Scientist: The target is a bacterial helix-turn-helix transcriptional regulator: MFFLDAVQEKRITAIFQYMLEEMQSDYLYKYDLLRNYLQLLVHEALKITPHTISIRQQNAAERITANFFERMEREFPIDSPGRQLALRAAGDYAQALAVHVNHLNHAVREVTGKSTSTHIADRILQEAKALLRHTDWPVATIANCLGFESSNYFSGFFKKQTGHAPRHVRTHVL

The starting nanobody, numbered sequentially, is: QVQLVESGGGLVQAGGSLRLSCAASGSISSLYRMGWYRQAPGKQRELVAAINFIDFENYADSVKGRFTLSRDNAKNTVYLQMNSLKPEDTAVYYCNVKSRGGYWGQGTQVTVSS

Computed backbone of the complex, before any changes:
């Protein structure tokens, strides 16, 4: 998501106008020139993303939050019973993103209205459901993959969140 | 390296309340579990309450409904609010933190008189 100031808007508008004029021309190398105008647009967009400060709150908090979700999705899916989450706590993600954990937590809560740990828990629950339905892995193996110290801890979490024990999900459609 | 300092113990009459606190010093950017254990004379150390990296709380059956965990992330401090205390709650209470390593506090005495 991008925010434009008046100068940036004017520059981008001018590039579009040049492209529209060139599309209607009979210039022998018009498509080469159009390609160059497109490259100018790409660079104007690149100037905006990481270096633009936005009054509309399209700011560092949104960038940090987007990076958090992108990095979290790289942890999933769990594709083998020998694999564990490499990143578990919010602090692990903060370290991976090179930000302070308090900054990450504040950004995620501001942008989404939920805590970082809630988002991690929700994604873990989603994965737990998928593993229970689509694999024959023991519940203890699933718990270990998802970063729980024991299957009892995992089962308590799962029942609190879904109303059902993990074993129940395997024998019934949810 | 993390060091843990417990406080808030003491002597209280049955039915009373105490609030234990555990302040962590050092870098604790990756907290996987924080909690409280207790050890009464002649008994093994037992879990009282713990909270994990996704904020799931686990309580011993003997303290459910009476004890409540909470934490202040800004101060790296975890609290145990102990209400409706009973003589059988008398023990040394230890803070425990698991991050990349496991850390224990020195313990704080809680004594509940009849």
């Amino acid at each position: 998501m991008f925010f434009l100031d008046a100068v940036q808007e004017k520059r981008i508008t001018a590039i579009f106008q040049y492209m529209l004029e060139e599309m209607q021309s009979d210039y022998l190398y018009k498509y080469d020139l159009l390609r160059n105008y497109l490259q100018l647009l790409v660079h104007e967009a690149l100037k905006i993303t990481p270096h633009t400060i936005s009054i509309r709150q399209q700011n560092a908090a949104e960038r940090i939050t987007a990076n958090f979700f992108e990095r979290m999705e790289r942890e999933f899916p769990i594709d083998s019973p020998g694999r564990q989450l490499a990143l578990r706590a919010a602090g692990d993600y903060a370290q991976a993103l090179a930000v302070h954990v308090n900054h990450l937590n504040h950004a995620v809560r501001e942008v989404t209205g939920k805590s970082t740990s809630t988002h991690i828990a929700d994604r873990i629950l989603q994965e737990a459901k998928a593993l229970l339905r689509h694999t024959d892995w023991p519940v203890a193996t699933i718990a270990n993959c998802l970063g729980f110290e024991s299957s009892n801890y995992f089962s308590g979490f799962f029942k609190k969140q879904t109303g059902h024990a993990p074993r129940h999900v395997r024998t019934h459609v949810l | 390296q993390v060091q843990l300092v417990e406080s808030g113990g003491g002597l209280v009459q049955a039915g009373g309340s105490l609030r234990l606190s555990c302040a962590a010093s050092g870098s604790i950017s990756s907290l996987y579990r924080m909690g409280w254990y207790r050890q009464a004379p002649g008994k093994q150390r037992e879990l009282v309450a713990a909270i994990n990296f996704i904020d799931f709380e686990n309580y011993a059956d003997s303290v459910k409904g009476r004890f409540t965990l909470s934490r202040d992330n800004a101060k790296n401090t975890v609290y145990l609010q102990m209400n409706s205390l009973k003589p059988e709650d008398t023990a040394v209470y230890y803070c425990n933190v698991k991050s990349r390593g496991g850390y224990w506090g020195q313990g704080t005495q809680v004594t509940v008189s009849s």

Colleague: Every structure and binding effect here is predicted by computation, not measured.

Scientist: What happens with the binder's Ser29 to Asn and Tyr32 to Trp, both in CDR1?

Colleague: Ser29 grazes target Gly91, while Tyr32 lies against target Arg88, Ala89 and Asp92, hydrogen-bonding to the last. The modelled interface improves, and this becomes the baseline. Asn29 remains peripheral, and Trp32 keeps the Arg88 contact and Asp92 bond. Its broader ring may suit the arginine, though this step cannot separate the mutations.

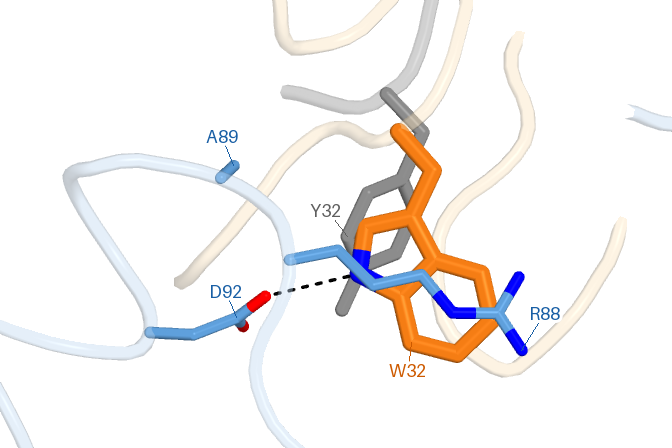
Tyr32 to Trp beside Arg88, Ala89 and Asp92, with the old side chain gray, the new orange and target residues blue. In every panel, a dashed line is a polar contact in that particular model; some don't hold up in repeat predictions, and the text doesn't count them.

Scientist: Next door, binder Arg33 forms a salt bridge with target Glu149. What about Arg33 to Gln?

Colleague: The design is far more likely to bind, by the model, so Gln33 joins the baseline. It hydrogen-bonds to Glu149, as does the binder's framework Tyr37 now, and binder Lys98 and Arg100 form salt bridges with target Glu149 and Asp92, respectively. A shorter, neutral side chain may leave room for several partners around the glutamate.

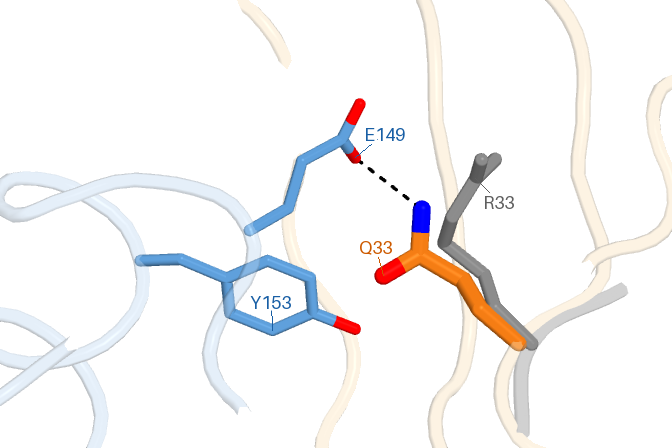
Arg33 to Gln, with target Glu149 and Tyr153.

Scientist: In CDR2, binder Phe53 sits against target Arg88, Ala89, Ile120, Ile124 and Gly147. How does Phe53 to Leu fare?

Colleague: It is computed to be strongly unfavorable, and no reliable binding arrangement emerges. Leucine is still hydrophobic, but perhaps cannot span those loops and helix as a flat ring does.

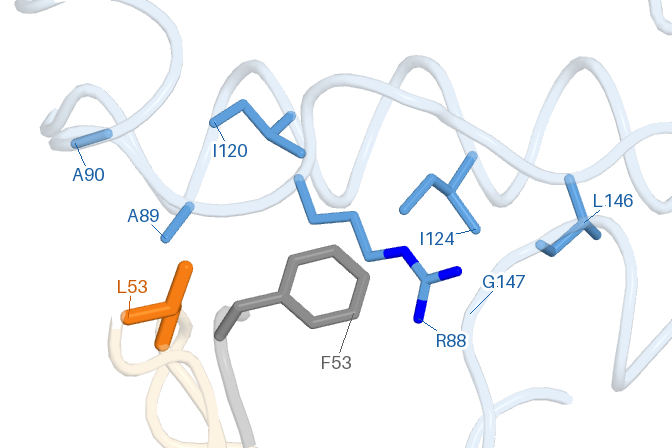
Phe53 to Leu overlaid on the earlier pose, with target Arg88, Ala89, Ile120, Ile124 and Gly147.

Scientist: And the binder's Trp32 to Tyr, replacing the ring that meets target Arg88 and Asp92?

Colleague: The modelled interface deteriorates sharply. Tyrosine keeps both contacts and adds target Ala89, yet binder Gln33, Tyr37 and Lys98 all lose their links to target Glu149. Tryptophan may hold the loop in a position that supports that network.

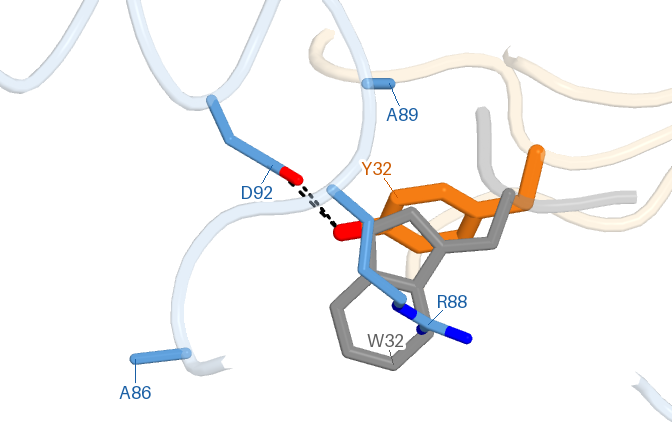
Trp32 to Tyr, with target Ala86, Arg88, Ala89 and Asp92.

Scientist: Suppose the binder takes Ser30 to Gly together with Ile54 to Leu.

Colleague: Ser30 hydrogen-bonds to target Asp92, and Ile54 nestles among target Ile120, Ala121, Phe148 and Phe157. The pair is computed to be very unfavorable. Glycine has no hydroxyl for that bond. Leu54 keeps the hydrophobic contacts and adds target Ile124, but binder Asp55 loses its bond to target Ser117. Either mutation could be responsible.

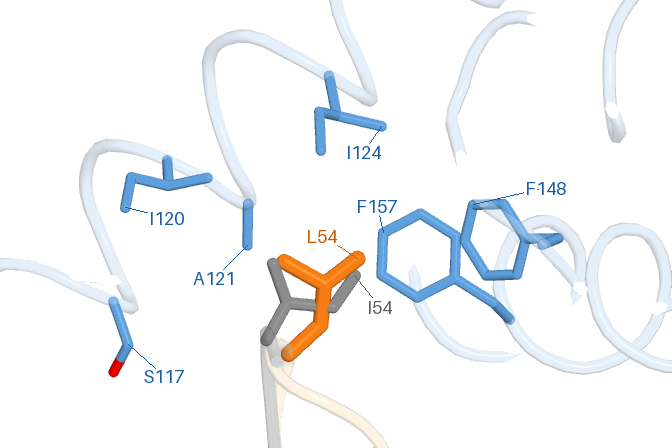
Ile54 to Leu, with target Ile120, Ala121, Ile124, Phe148 and Phe157.

Scientist: What about Asn29 to Phe with Trp32 to Tyr in the binder?

Colleague: Asn29 only brushes target Gly91, and Trp32 meets target Arg88 and Asp92. By the model, this variant is much less likely to bind. Phe29 makes only glancing contacts, and binder Gln33 and Tyr37 again let go of target Glu149. Tyr32 alone does similar damage, so we learn little about Phe29.

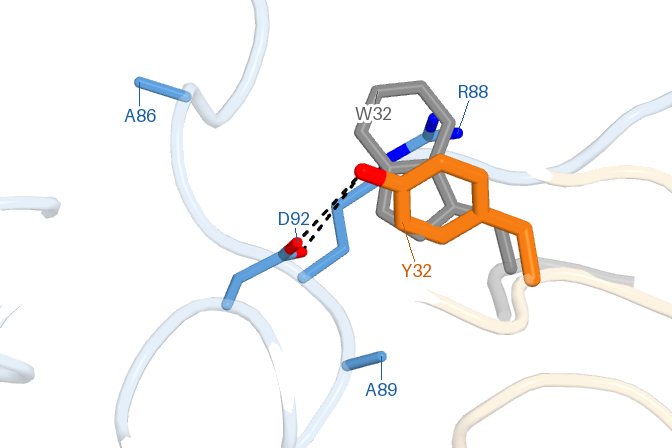
Trp32 to Tyr, with target Ala86, Arg88, Ala89 and Asp92.

Scientist: Binder Asn52, in CDR2, rests on target Tyr153 and makes a backbone hydrogen bond to it. What does Asn52 to Asp do?

Colleague: The modelled interface deteriorates badly. Asp52 merely skims target Phe148, and the backbone bonds from binder positions 52 and 56 to Tyr153 disappear. The shape is similar, so the likely problem is a negative charge beside aromatic rings and near target Glu149.

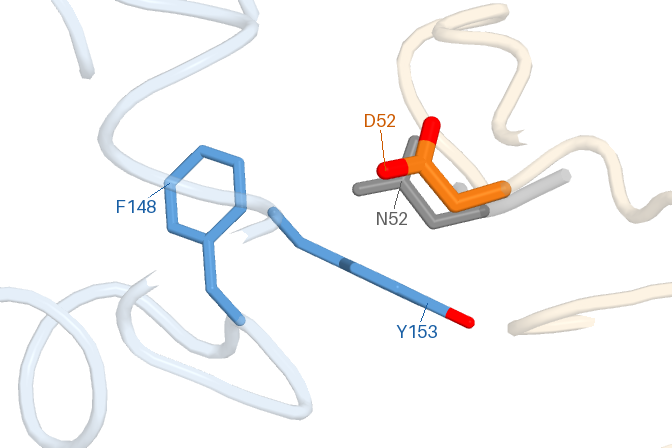
Asn52 to Asp, with target Phe148 and Tyr153.

Scientist: Binder Phe56 covers target Tyr153, Gly156, Phe157 and Lys160 along a helix. How about Phe56 to Tyr?

Colleague: That is computed to be unfavorable. Tyrosine keeps the packing and adds hydrogen bonds to the backbone of Gly156 and Phe157, so the contacts don't explain it. Possibly those bonds fail to repay the cost of stripping water from the hydroxyl.

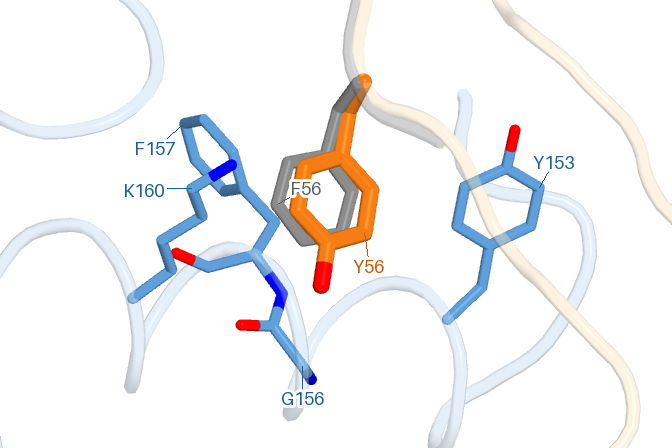
Phe56 to Tyr, with target Tyr153, Gly156, Phe157 and Lys160.

Scientist: Binder Gln33 hydrogen-bonds to target Glu149. What comes of Gln33 to Lys?

Colleague: Binding becomes far less likely, by the model. Lysine makes a salt bridge with Glu149, but binder Tyr37 and Lys98 lose their links to it, and binder Ser30 loses its bond to target Asp92. As with arginine, a long, positive side chain seems to compete with the glutamate's other partners.

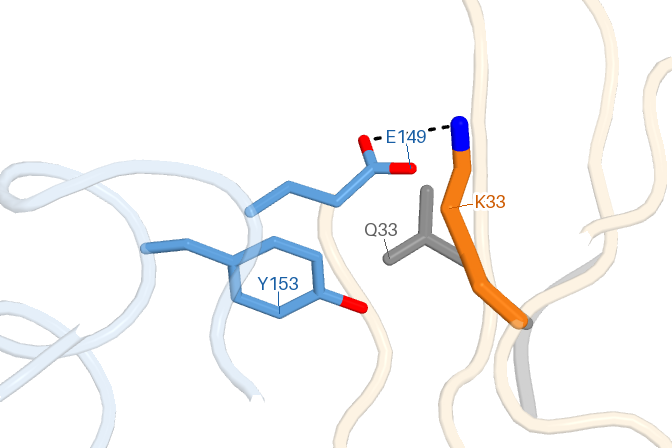
Gln33 to Lys, with target Glu149 and Tyr153.

Scientist: Take the binder's Asn52 to Phe and Phe56 to Leu. Both original residues touch target Tyr153, and Phe56 extends to Lys160.

Colleague: Together they are computed to be highly unfavorable, leaving the nanobody's placement uncertain. Crowding at 52 or lost ring packing at 56 could each account for it.

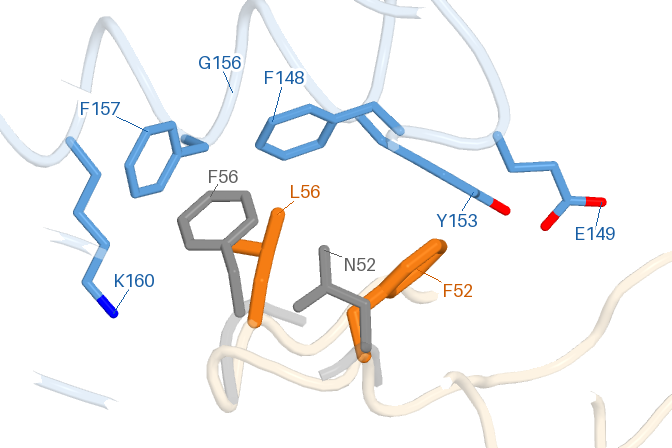
Asn52 to Phe and Phe56 to Leu, with target Phe148, Tyr153, Phe157 and Lys160.

Scientist: And binder Ile54 to Thr, amid target Ile120, Ala121, Phe148 and Phe157?

Colleague: The modelled interface is about as good as before, and the baseline keeps Ile54. Threonine gives up Ile120 but holds the other three, while binder Lys98 loses its salt bridge. Threonine branches close to the backbone like isoleucine, which may preserve enough of the fit.

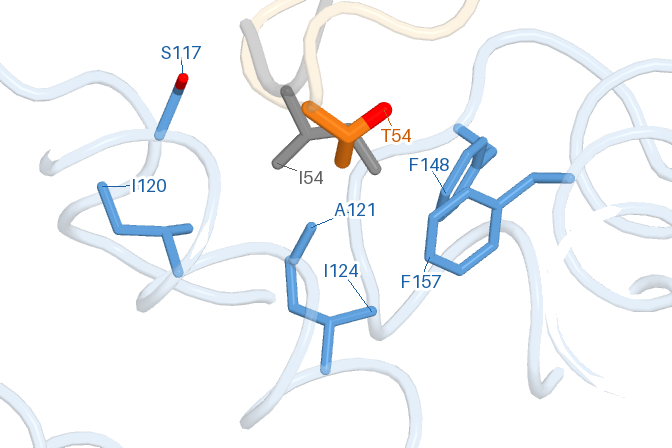
Ile54 to Thr, with target Ile120, Ala121, Phe148 and Phe157.

Scientist: Binder Leu31, in CDR1, hardly reaches target Ala89. What about Leu31 to Trp?

Colleague: By the model, that makes the design less likely to bind. The large ring finds no additional contact, and binder Arg100 loses its salt bridge to target Asp92. Any effect of the bulk is presumably indirect.

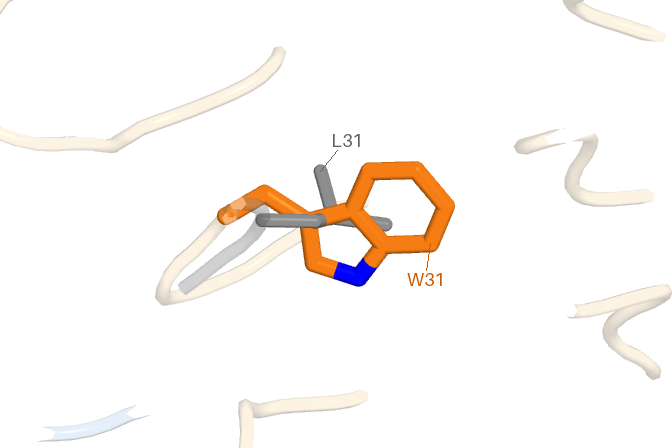
Leu31 to Trp, with no target residue near enough to be drawn.

Scientist: How does the binder respond to Ser30 to Val plus Phe56 to Pro?

Colleague: Ser30 bonds to target Asp92, while Phe56 lies along the target helix, its backbone bonded to Tyr153. The modelled interface deteriorates severely, with no dependable docking position. Valine lacks the hydroxyl, and proline removes both the aromatic ring and the backbone NH, so either could contribute.

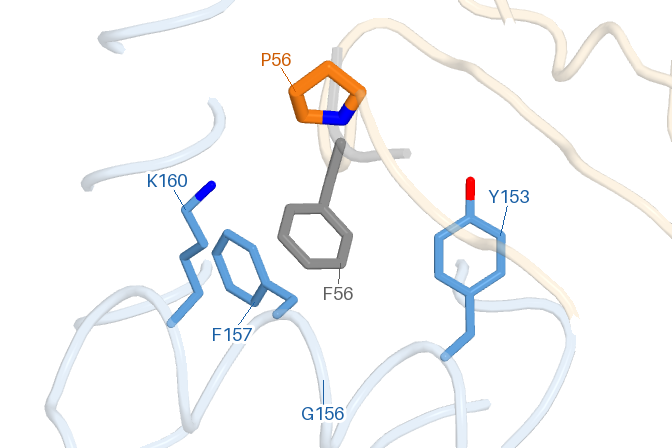
Phe56 to Pro overlaid on the earlier pose, with target Tyr153, Gly156, Phe157 and Lys160.

Scientist: What about Asn52 to Met with Phe53 to Gln? Those binder residues sit on target Tyr153 and the patch around Ile120 and Ile124, respectively.

Colleague: This pair is much less likely to bind, by the model, and cannot be placed with confidence. Glutamine puts a polar group on a largely hydrophobic patch, which may be enough, though methionine's share is unknown.

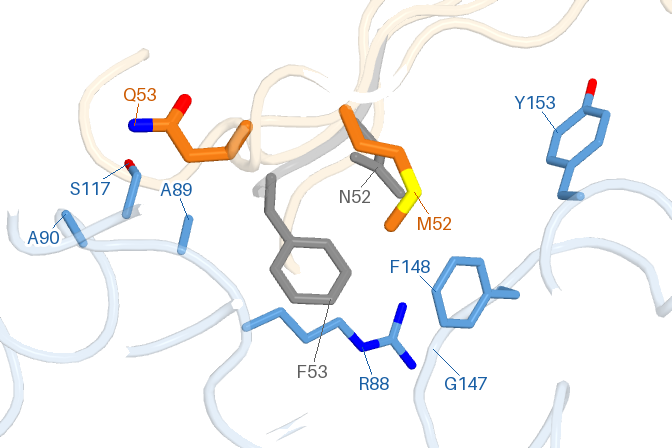
Asn52 to Met and Phe53 to Gln, with target Arg88, Ala89, Gly147, Phe148 and Tyr153.

Scientist: Binder Asn58, in CDR2, leans on target Tyr153. What happens with Asn58 to Phe?

Colleague: The mutation is computed to be favorable and enters the baseline. Phe58 contacts target Asn152 as well as Tyr153, and binder Ala50 now touches Tyr153 too. Better enclosure of that ring probably outweighs losing the salt bridge from binder Lys98 to target Glu149.

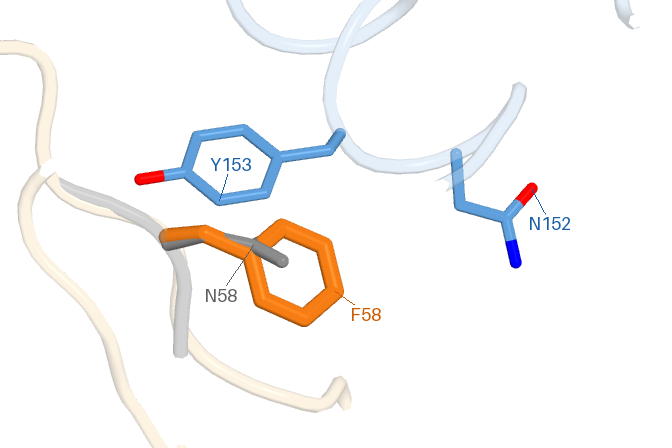
Asn58 to Phe, with target Asn152 and Tyr153.

Scientist: Which design comes out best overall?

Colleague: The one carrying Ser29 to Asn, Tyr32 to Trp, Arg33 to Gln and Asn58 to Phe. By the model, it is far more likely to bind than the start, and its interface is confidently predicted.

Its sequence is: QVQLVESGGGLVQAGGSLRLSCAASGSINSLWQMGWYRQAPGKQRELVAAINFIDFEFYADSVKGRFTLSRDNAKNTVYLQMNSLKPEDTAVYYCNVKSRGGYWGQGTQVTVSS

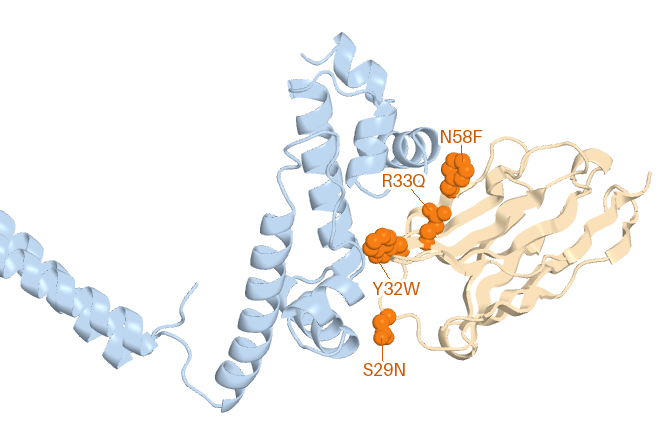
The final complex, with the target pale blue, the binder pale orange and side chains that differ from the start as orange spheres.

Scientist: So what does this target want from a binder?

Colleague: The predictions favor hydrophobic packing from CDR2: Phe53 against target Ile120 and Ile124, isoleucine or threonine at 54 against target Phe148 and Phe157, and Phe56 and Phe58 around target Tyr153, alongside a neutral Asn52. They also favor a polar network, with binder Trp32 and Ser30 bonding to target Asp92, Gln33 and Tyr37 to target Glu149, and Asp55 to target Ser117.

They argue against positive charge at binder position 33, negative charge at 52, losing the ring at 53, tyrosine at 32 or 56, and tryptophan at 31. An added salt bridge or hydrogen bond does not by itself improve predicted binding.